# Side-chain swaps in a nanobody against a DUF952 protein

Target, a DUF952 domain-containing protein from the Terrabacteria group: MKILHICAKDDWQQATARGEYLADSLENEGFIHCSRSEQVEKVANSFYVGLPGLVLLHIDADRLTAEVKWEAADGDEFPHIYGPINLDAVVEIEEFEPGEDGLFKYPS

Starting binder, a nanobody (VHH): QVQLQESGGGLVQAGGSLRLSCAASGNIYSDYAMGWYRQAPGKEREFVAGIISSMTNYADSVKGRFTISRDNAKNTVYLQMNSLKPEDTAVYYCAAASYENIGGYWGQGTQVTVSS

The predicted pose of the binder on its target:
Amino acid sequence: MKILHICAKDDWQQATARGEYLADSLENEGFIHCSRSEQVEKVANSFYVGLPGLVLLHIDADRLTAEVKWEAADGDEFPHIYGPINLDAVVEIEEFEPGEDGLFKYPS
Amino acid sequence: QVQLQESGGGLVQAGGSLRLSCAASGNIYSDYAMGWYRQAPGKEREFVAGIISSMTNYADSVKGRFTISRDNAKNTVYLQMNSLKPEDTAVYYCAAASYENIGGYWGQGTQVTVSS
Repeated sequence: MKILHICAKDDWQQATARGEYLADSLENEGFIHCSRSEQVEKVANSFYVGLPGLVLLHIDADRLTAEVKWEAADGDEFPHIYGPINLDAVVEIEEFEPGEDGLFKYPS
Repeated sequence: QVQLQESGGGLVQAGGSLRLSCAASGNIYSDYAMGWYRQAPGKEREFVAGIISSMTNYADSVKGRFTISRDNAKNTVYLQMNSLKPEDTAVYYCAAASYENIGGYWGQGTQVTVSS
């Protein structure tokens, strides 16, 4: 099962050097926020409007060492990873840039 | 669970400056998007500036004049507004968003009025 995580390209580069991906939310909330593909455009346009230098991490949830929980938020369910992301669970890194109008598009 | 309170609005002459503050209560982290939006009477709310982690972005109409910053120790986001123009007159709203709250948290707004 594939889930997606939006992060800064520089944060991903640091994760490859460190050997695992960590987000501030792990320390502060206990999990890493992720999305289904159909949720990504709305999250990006609510959260990352106009920001360059992002990537989408394509994560195979079956390869994660950490537990994935689908938890209710904002009338929907979002996947949360309760631990660091082991790098071999990331199966694709996709550049994710806004258009000239500052809005992201991600057809699901 | 997050409450946002804006301050620093007021009346200023064109060419002047104001600094808006947004104090947040609750769990606001550096990987949450924080930002400023504004709404003039009869117009749609528009994005002004945003900050997530160390990344910032600005609407074209304010680039070079406005600066957003964050003080995580004080749980506060600032908007420094320089070279103000009458078209900057609006109610300015602080907003915070997370993955799980797409609609976001919003403050009550602070009025900024720029006289010509």

The target site includes helical residues Lys42, Val43, Phe47 and Tyr48, loop residues His33, Leu51 and Asp74, and an acidic stretch with Asp24 and Glu29. The binder meets it with three loops, CDR1 to CDR3. Numbering is sequential along each chain.

All structures and effects on binding are computed, not measured. Every swap is in the binder, and each mutant is compared with the parent sequence, the best design so far.

## p.Ser30Arg + p.Gly103Asn

Ser30 in CDR1 hydrogen-bonds to target Asp24, while Gly103 in CDR3 has no lasting contact. What do arginine and asparagine do here?

Result: Computed binding is about the same, and neither swap is kept. Arg30 forms salt bridges with target Asp11 and Asp24, and Asn103 grazes target Asp74. Competition from water may offset the charge pairing.

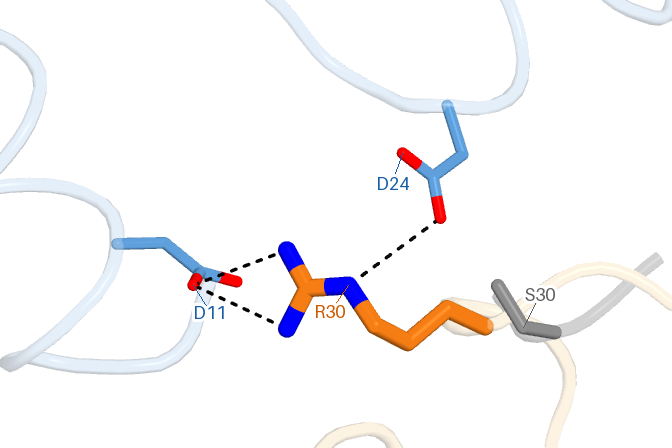
p.Ser30Arg near target Asp11 and Asp24, with the old side chain gray, the new one orange and target residues blue. These views use one predicted model apiece and draw its polar contacts as dashes; only those that persist from model to model count as bonds in the text.

## p.Tyr99Ile

Tyr99 in CDR3 lies against target His33, Val43 and Phe47 and hydrogen-bonds to the Ile6 backbone. How does isoleucine compare?

Result: The mutant is predicted to bind worse, so tyrosine stays. No reliable pose emerges, but isoleucine, which branches close to the backbone, may fit this spot poorly.

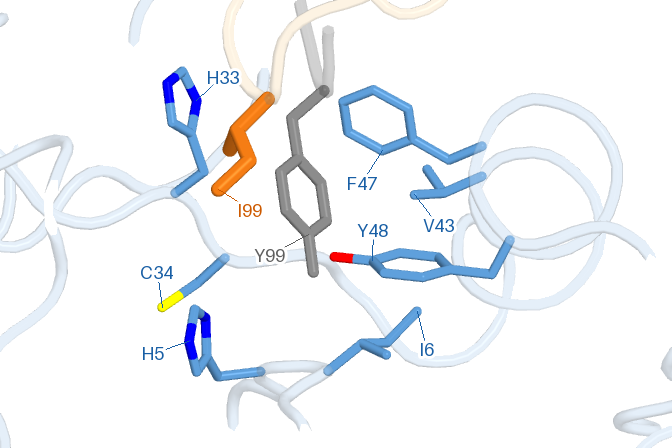
p.Tyr99Ile overlaid on the parent's pose, near target His33, Val43 and Phe47.

## p.Glu100Tyr

Binder Glu100, in CDR3, touches target Ala73 and sits near the like-charged Glu29. What happens with an uncharged aromatic ring?

Result: Computed binding goes down, and glutamate stays. The mutant cannot be placed with confidence. Any relief from repulsion may be outweighed by the ring's bulk or the loss of the carboxylate.

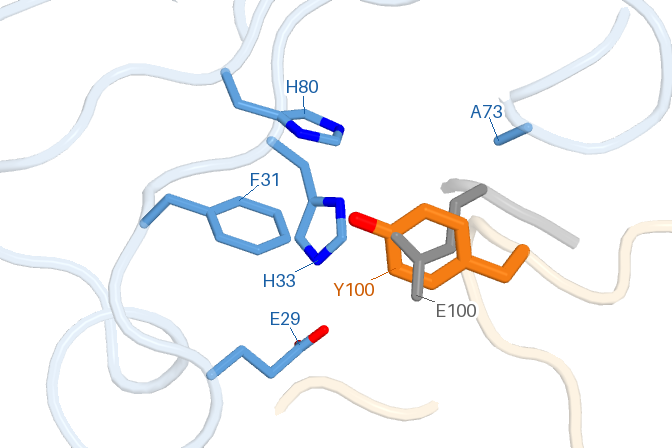
p.Glu100Tyr near target Glu29, His33 and Ala73.

## p.Ala97Ile

Ala97 in CDR3 rests its methyl group on target Phe47. What does a larger aliphatic side chain do?

Result: This mutant is predicted to bind more tightly and becomes the parent sequence. Ile97 still meets target Phe47, probably covering more of the ring. Elsewhere, binder Ile52 gains contact with that ring and Ile102 with target Ser46, while hydrogen bonds to target Glu29 and Asp74 disappear.

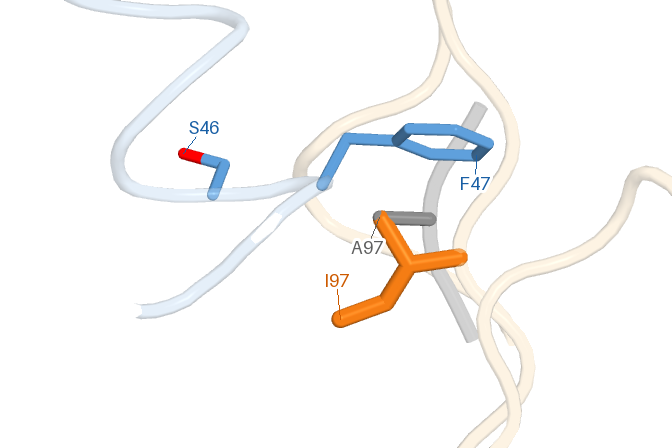
p.Ala97Ile beside target Ser46 and Phe47.

## p.Ile52Leu

Ile52 in CDR2 now contacts target Phe47 and Tyr48. Leucine is the same size but branches farther out. Does that matter?

Result: The swap is predicted to strengthen binding and is carried forward. Leu52 keeps both aromatic partners and reaches target Leu51, while binder Tyr99 gains contact with target Tyr48. Leucine's shape seems to suit this hydrophobic patch better.

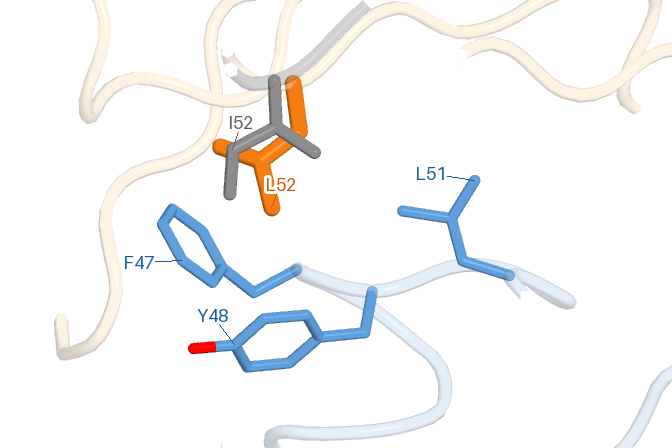
p.Ile52Leu with target Phe47, Tyr48 and Leu51.

## p.Leu52Phe

Leu52 sits against target Phe47, Tyr48 and Leu51. How does phenylalanine fare among them?

Result: Computed binding falls sharply, so leucine stays. There is no dependable pose to inspect, but a site that accepts isoleucine and prefers leucine may lack room for a rigid ring.

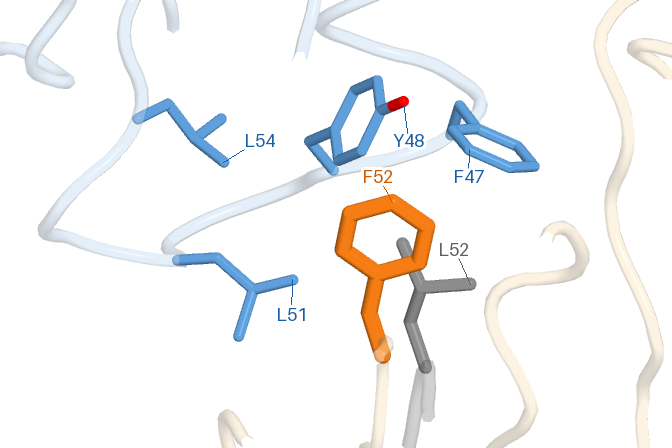
p.Leu52Phe with target Phe47, Tyr48, Leu51 and Leu54.

## p.Glu100Leu

In the current parent sequence, binder Glu100 hydrogen-bonds to target His33 and His80 and also lies against Ala73 and Phe78. What if it becomes leucine?

Result: The mutant is predicted to bind far more weakly and is dropped. Its pose is uncertain. Leucine's side chain cannot accept hydrogen bonds from the histidines, which may explain the loss.

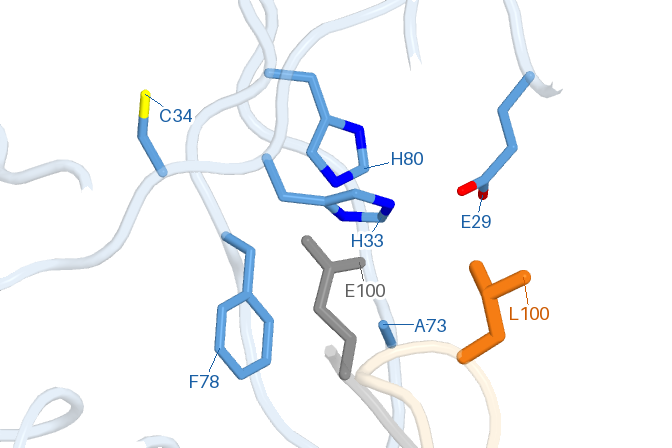
p.Glu100Leu overlaid on the parent's pose, near target His33, Phe78 and His80.

## p.Glu100Arg

The same glutamate, bonded to target His33 and His80, now becomes arginine, which is polar but positive. What does reversing the charge do?

Result: The swap is predicted to be very harmful and is not kept. No convincing pose emerges. Since tyrosine and leucine also lose ground, the position seems to favor glutamate's size and hydrogen-bond acceptors over polarity alone.

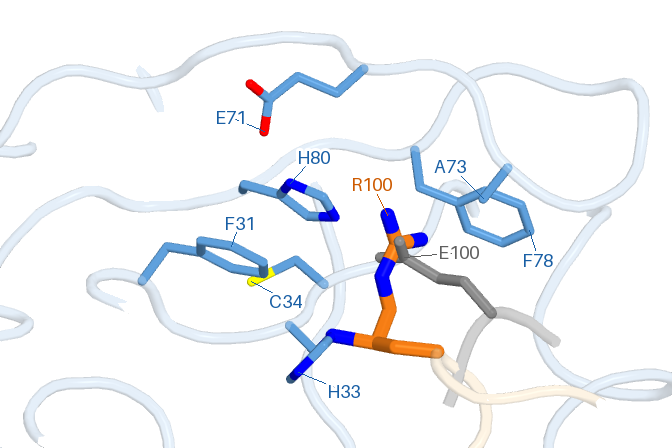
p.Glu100Arg near target His33, Glu71, Phe78 and His80.

## p.Asn57Gly + p.Ile102Leu

Asn57 in CDR2 hydrogen-bonds to the target's Val49 backbone and touches Gly50. Ile102 in CDR3 contacts target Lys42, Val43 and Ser46. What follows from removing one side chain and reshaping the other?

Result: Computed binding rises greatly, and both swaps join the parent sequence. Gly57 only brushes target Gly50, Leu51 and Pro52. Leu102 lies against target Lys42, Ser46 and Asp74, and its backbone hydrogen-bonds to the last two.

The framework also engages: binder Phe47 meets target Gly50 and Gly102, and binder Asp60 forms a backbone hydrogen bond with target Glu100. Contacts with target Ala8, Asp24 and Asn28 are lost. The binder may be settling into a closer fit, but neither swap can be credited alone.

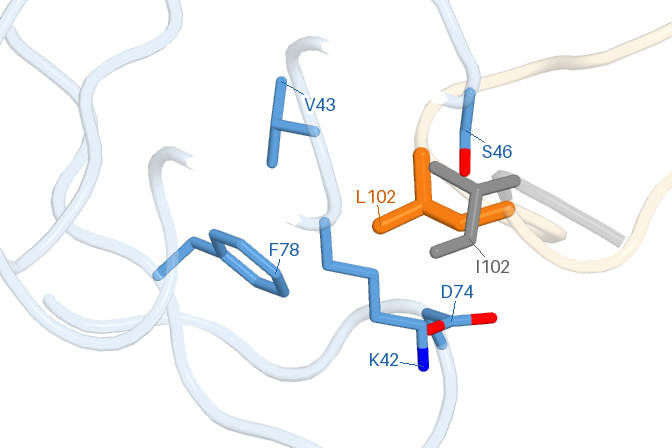
p.Ile102Leu with target Lys42, Val43, Ser46 and Asp74.

## p.Tyr99Leu

Tyr99 still contacts target His33, Val43 and Phe47, and now hydrogen-bonds to Tyr48. What happens with leucine?

Result: The swap is predicted to be harmless but brings no gain, so tyrosine stays. Leu99 keeps target His33 and Phe47, and binder Leu102 picks up target Val43. The ring and hydroxyl appear dispensable here. Branching may explain the contrast with isoleucine, although the parent sequence also differs.

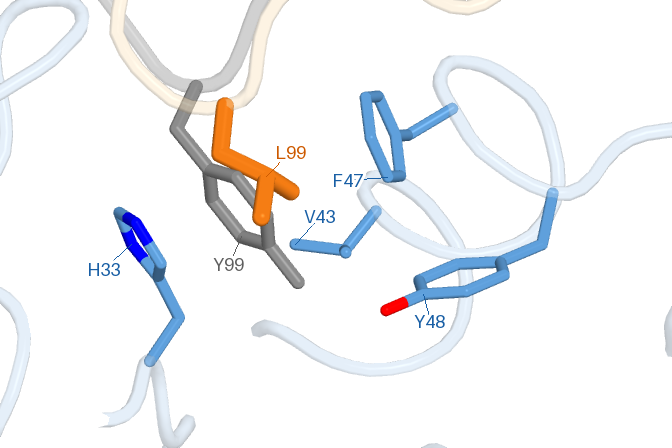
p.Tyr99Leu with target His33, Val43, Phe47 and Tyr48.

## p.Ser53Arg

Ser53 in CDR2 has no regular partner on the target. What does a long, positive side chain do?

Result: Predicted binding holds level, and serine stays. Arg53 forms a salt bridge with target Asp24, but the cost of fixing a flexible side chain in place may cancel the benefit.

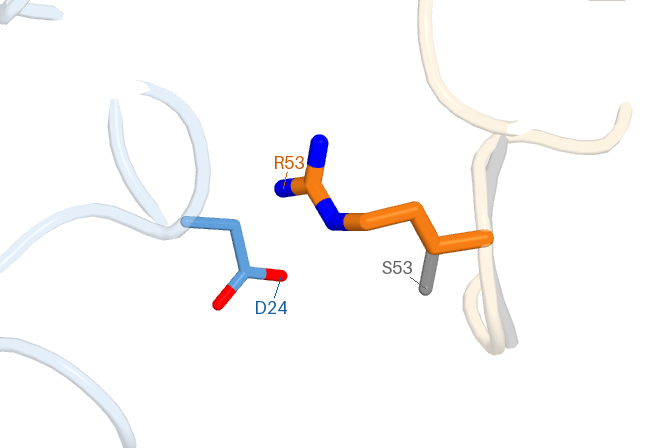
p.Ser53Arg beside target Asp24.

## p.Met55Arg

Met55 in CDR2 leans on target Leu51. How does a charged replacement compare?

Result: The mutant is predicted to bind about as well and is set aside. Arg55 touches target Ala8 and pairs with Asp11, apparently trading a hydrophobic contact for interactions of similar worth.

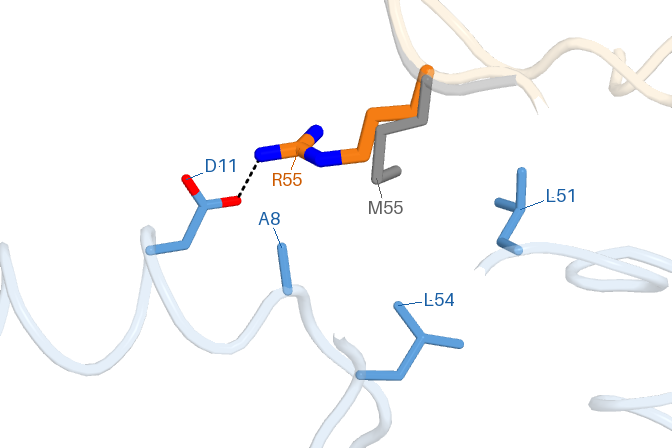
p.Met55Arg with target Ala8, Asp11 and Leu51.

## p.Ser98Thr

Ser98 in CDR3 only grazes target Phe47. Does an extra methyl group matter?

Result: Computed binding hardly moves, and serine stays. Thr98 touches the ring just as lightly, so it probably buries little extra surface.

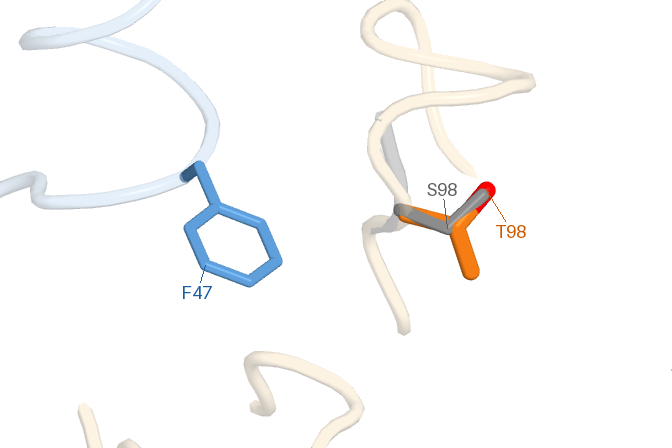
p.Ser98Thr near target Phe47.

## p.Tyr29Asp

Tyr29 in CDR1, initially against target Asn28 and Glu29, no longer has a stable contact. What happens with aspartate?

Result: The swap is predicted to be neutral and is not kept. Asp29 also lacks a partner, suggesting that this position now lies outside the interface.

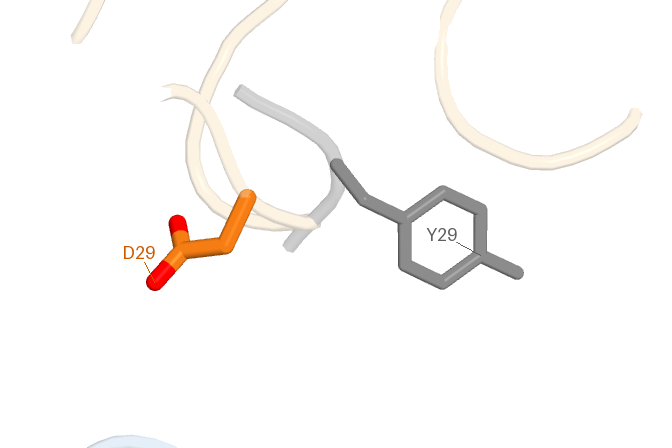
p.Tyr29Asp, with no target residue close enough to draw.

## p.Tyr99Leu + p.Glu100Leu

Tyr99 meets target His33, Val43, Phe47 and Tyr48, while binder Glu100 now bonds backbone to backbone with target Asp74. What do two leucines do?

Result: The pair is predicted to weaken binding greatly and is dropped. No trustworthy pose emerges. The single mutants point to position 100, although its backbone bond does not explain why the side chain matters.

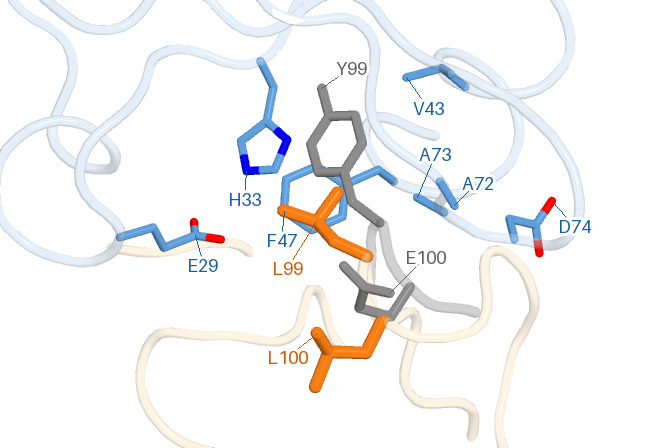
p.Tyr99Leu + p.Glu100Leu overlaid on the parent's pose, near target His33, Phe47 and Asp74.

## p.Gly103Asp

Gly103 in CDR3 lightly touches target Asp74. What does adding a carboxylate do?

Result: Computed binding is essentially unchanged, and glycine stays. Asp103 forms a salt bridge with target Lys42 but sits near the negative Asp74, so attraction and repulsion may cancel.

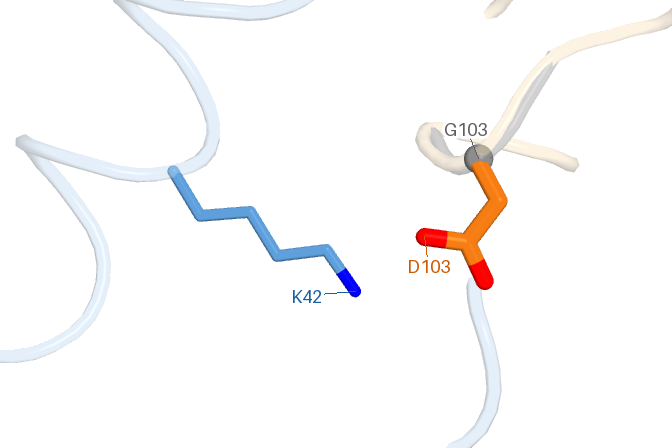
p.Gly103Asp beside target Lys42.

## p.Ile52Leu + p.Asn57Gly + p.Ala97Ile + p.Ile102Leu

The best design carries these four swaps and is predicted to bind far more tightly than the starting binder, with a confidently modelled interface.

Final sequence: QVQLQESGGGLVQAGGSLRLSCAASGNIYSDYAMGWYRQAPGKEREFVAGILSSMTGYADSVKGRFTISRDNAKNTVYLQMNSLKPEDTAVYYCAAISYENLGGYWGQGTQVTVSS

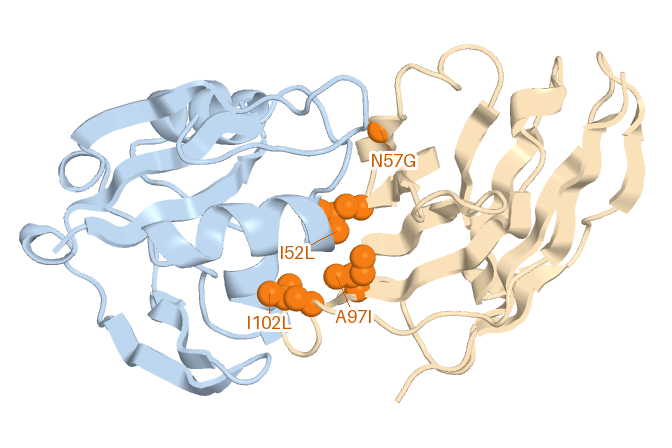
The final complex, with the target pale blue, the binder pale orange and side chains that differ from the start as orange spheres.

## What this target wants

The predictions favor aliphatic side chains fitted around target Phe47 and its neighbors: isoleucine at binder position 97 and leucine at 52, with tyrosine or leucine at 99. They also favor binder Gly57 and Leu102 together, with the leucine against target Lys42, Ser46 and Asp74, and glutamate retained at binder position 100.

New salt bridges from binder positions 30, 53, 55 and 103 bring no clear predicted gain. The swaps to avoid are phenylalanine at 52, isoleucine at 99, and tyrosine, leucine or arginine at 100.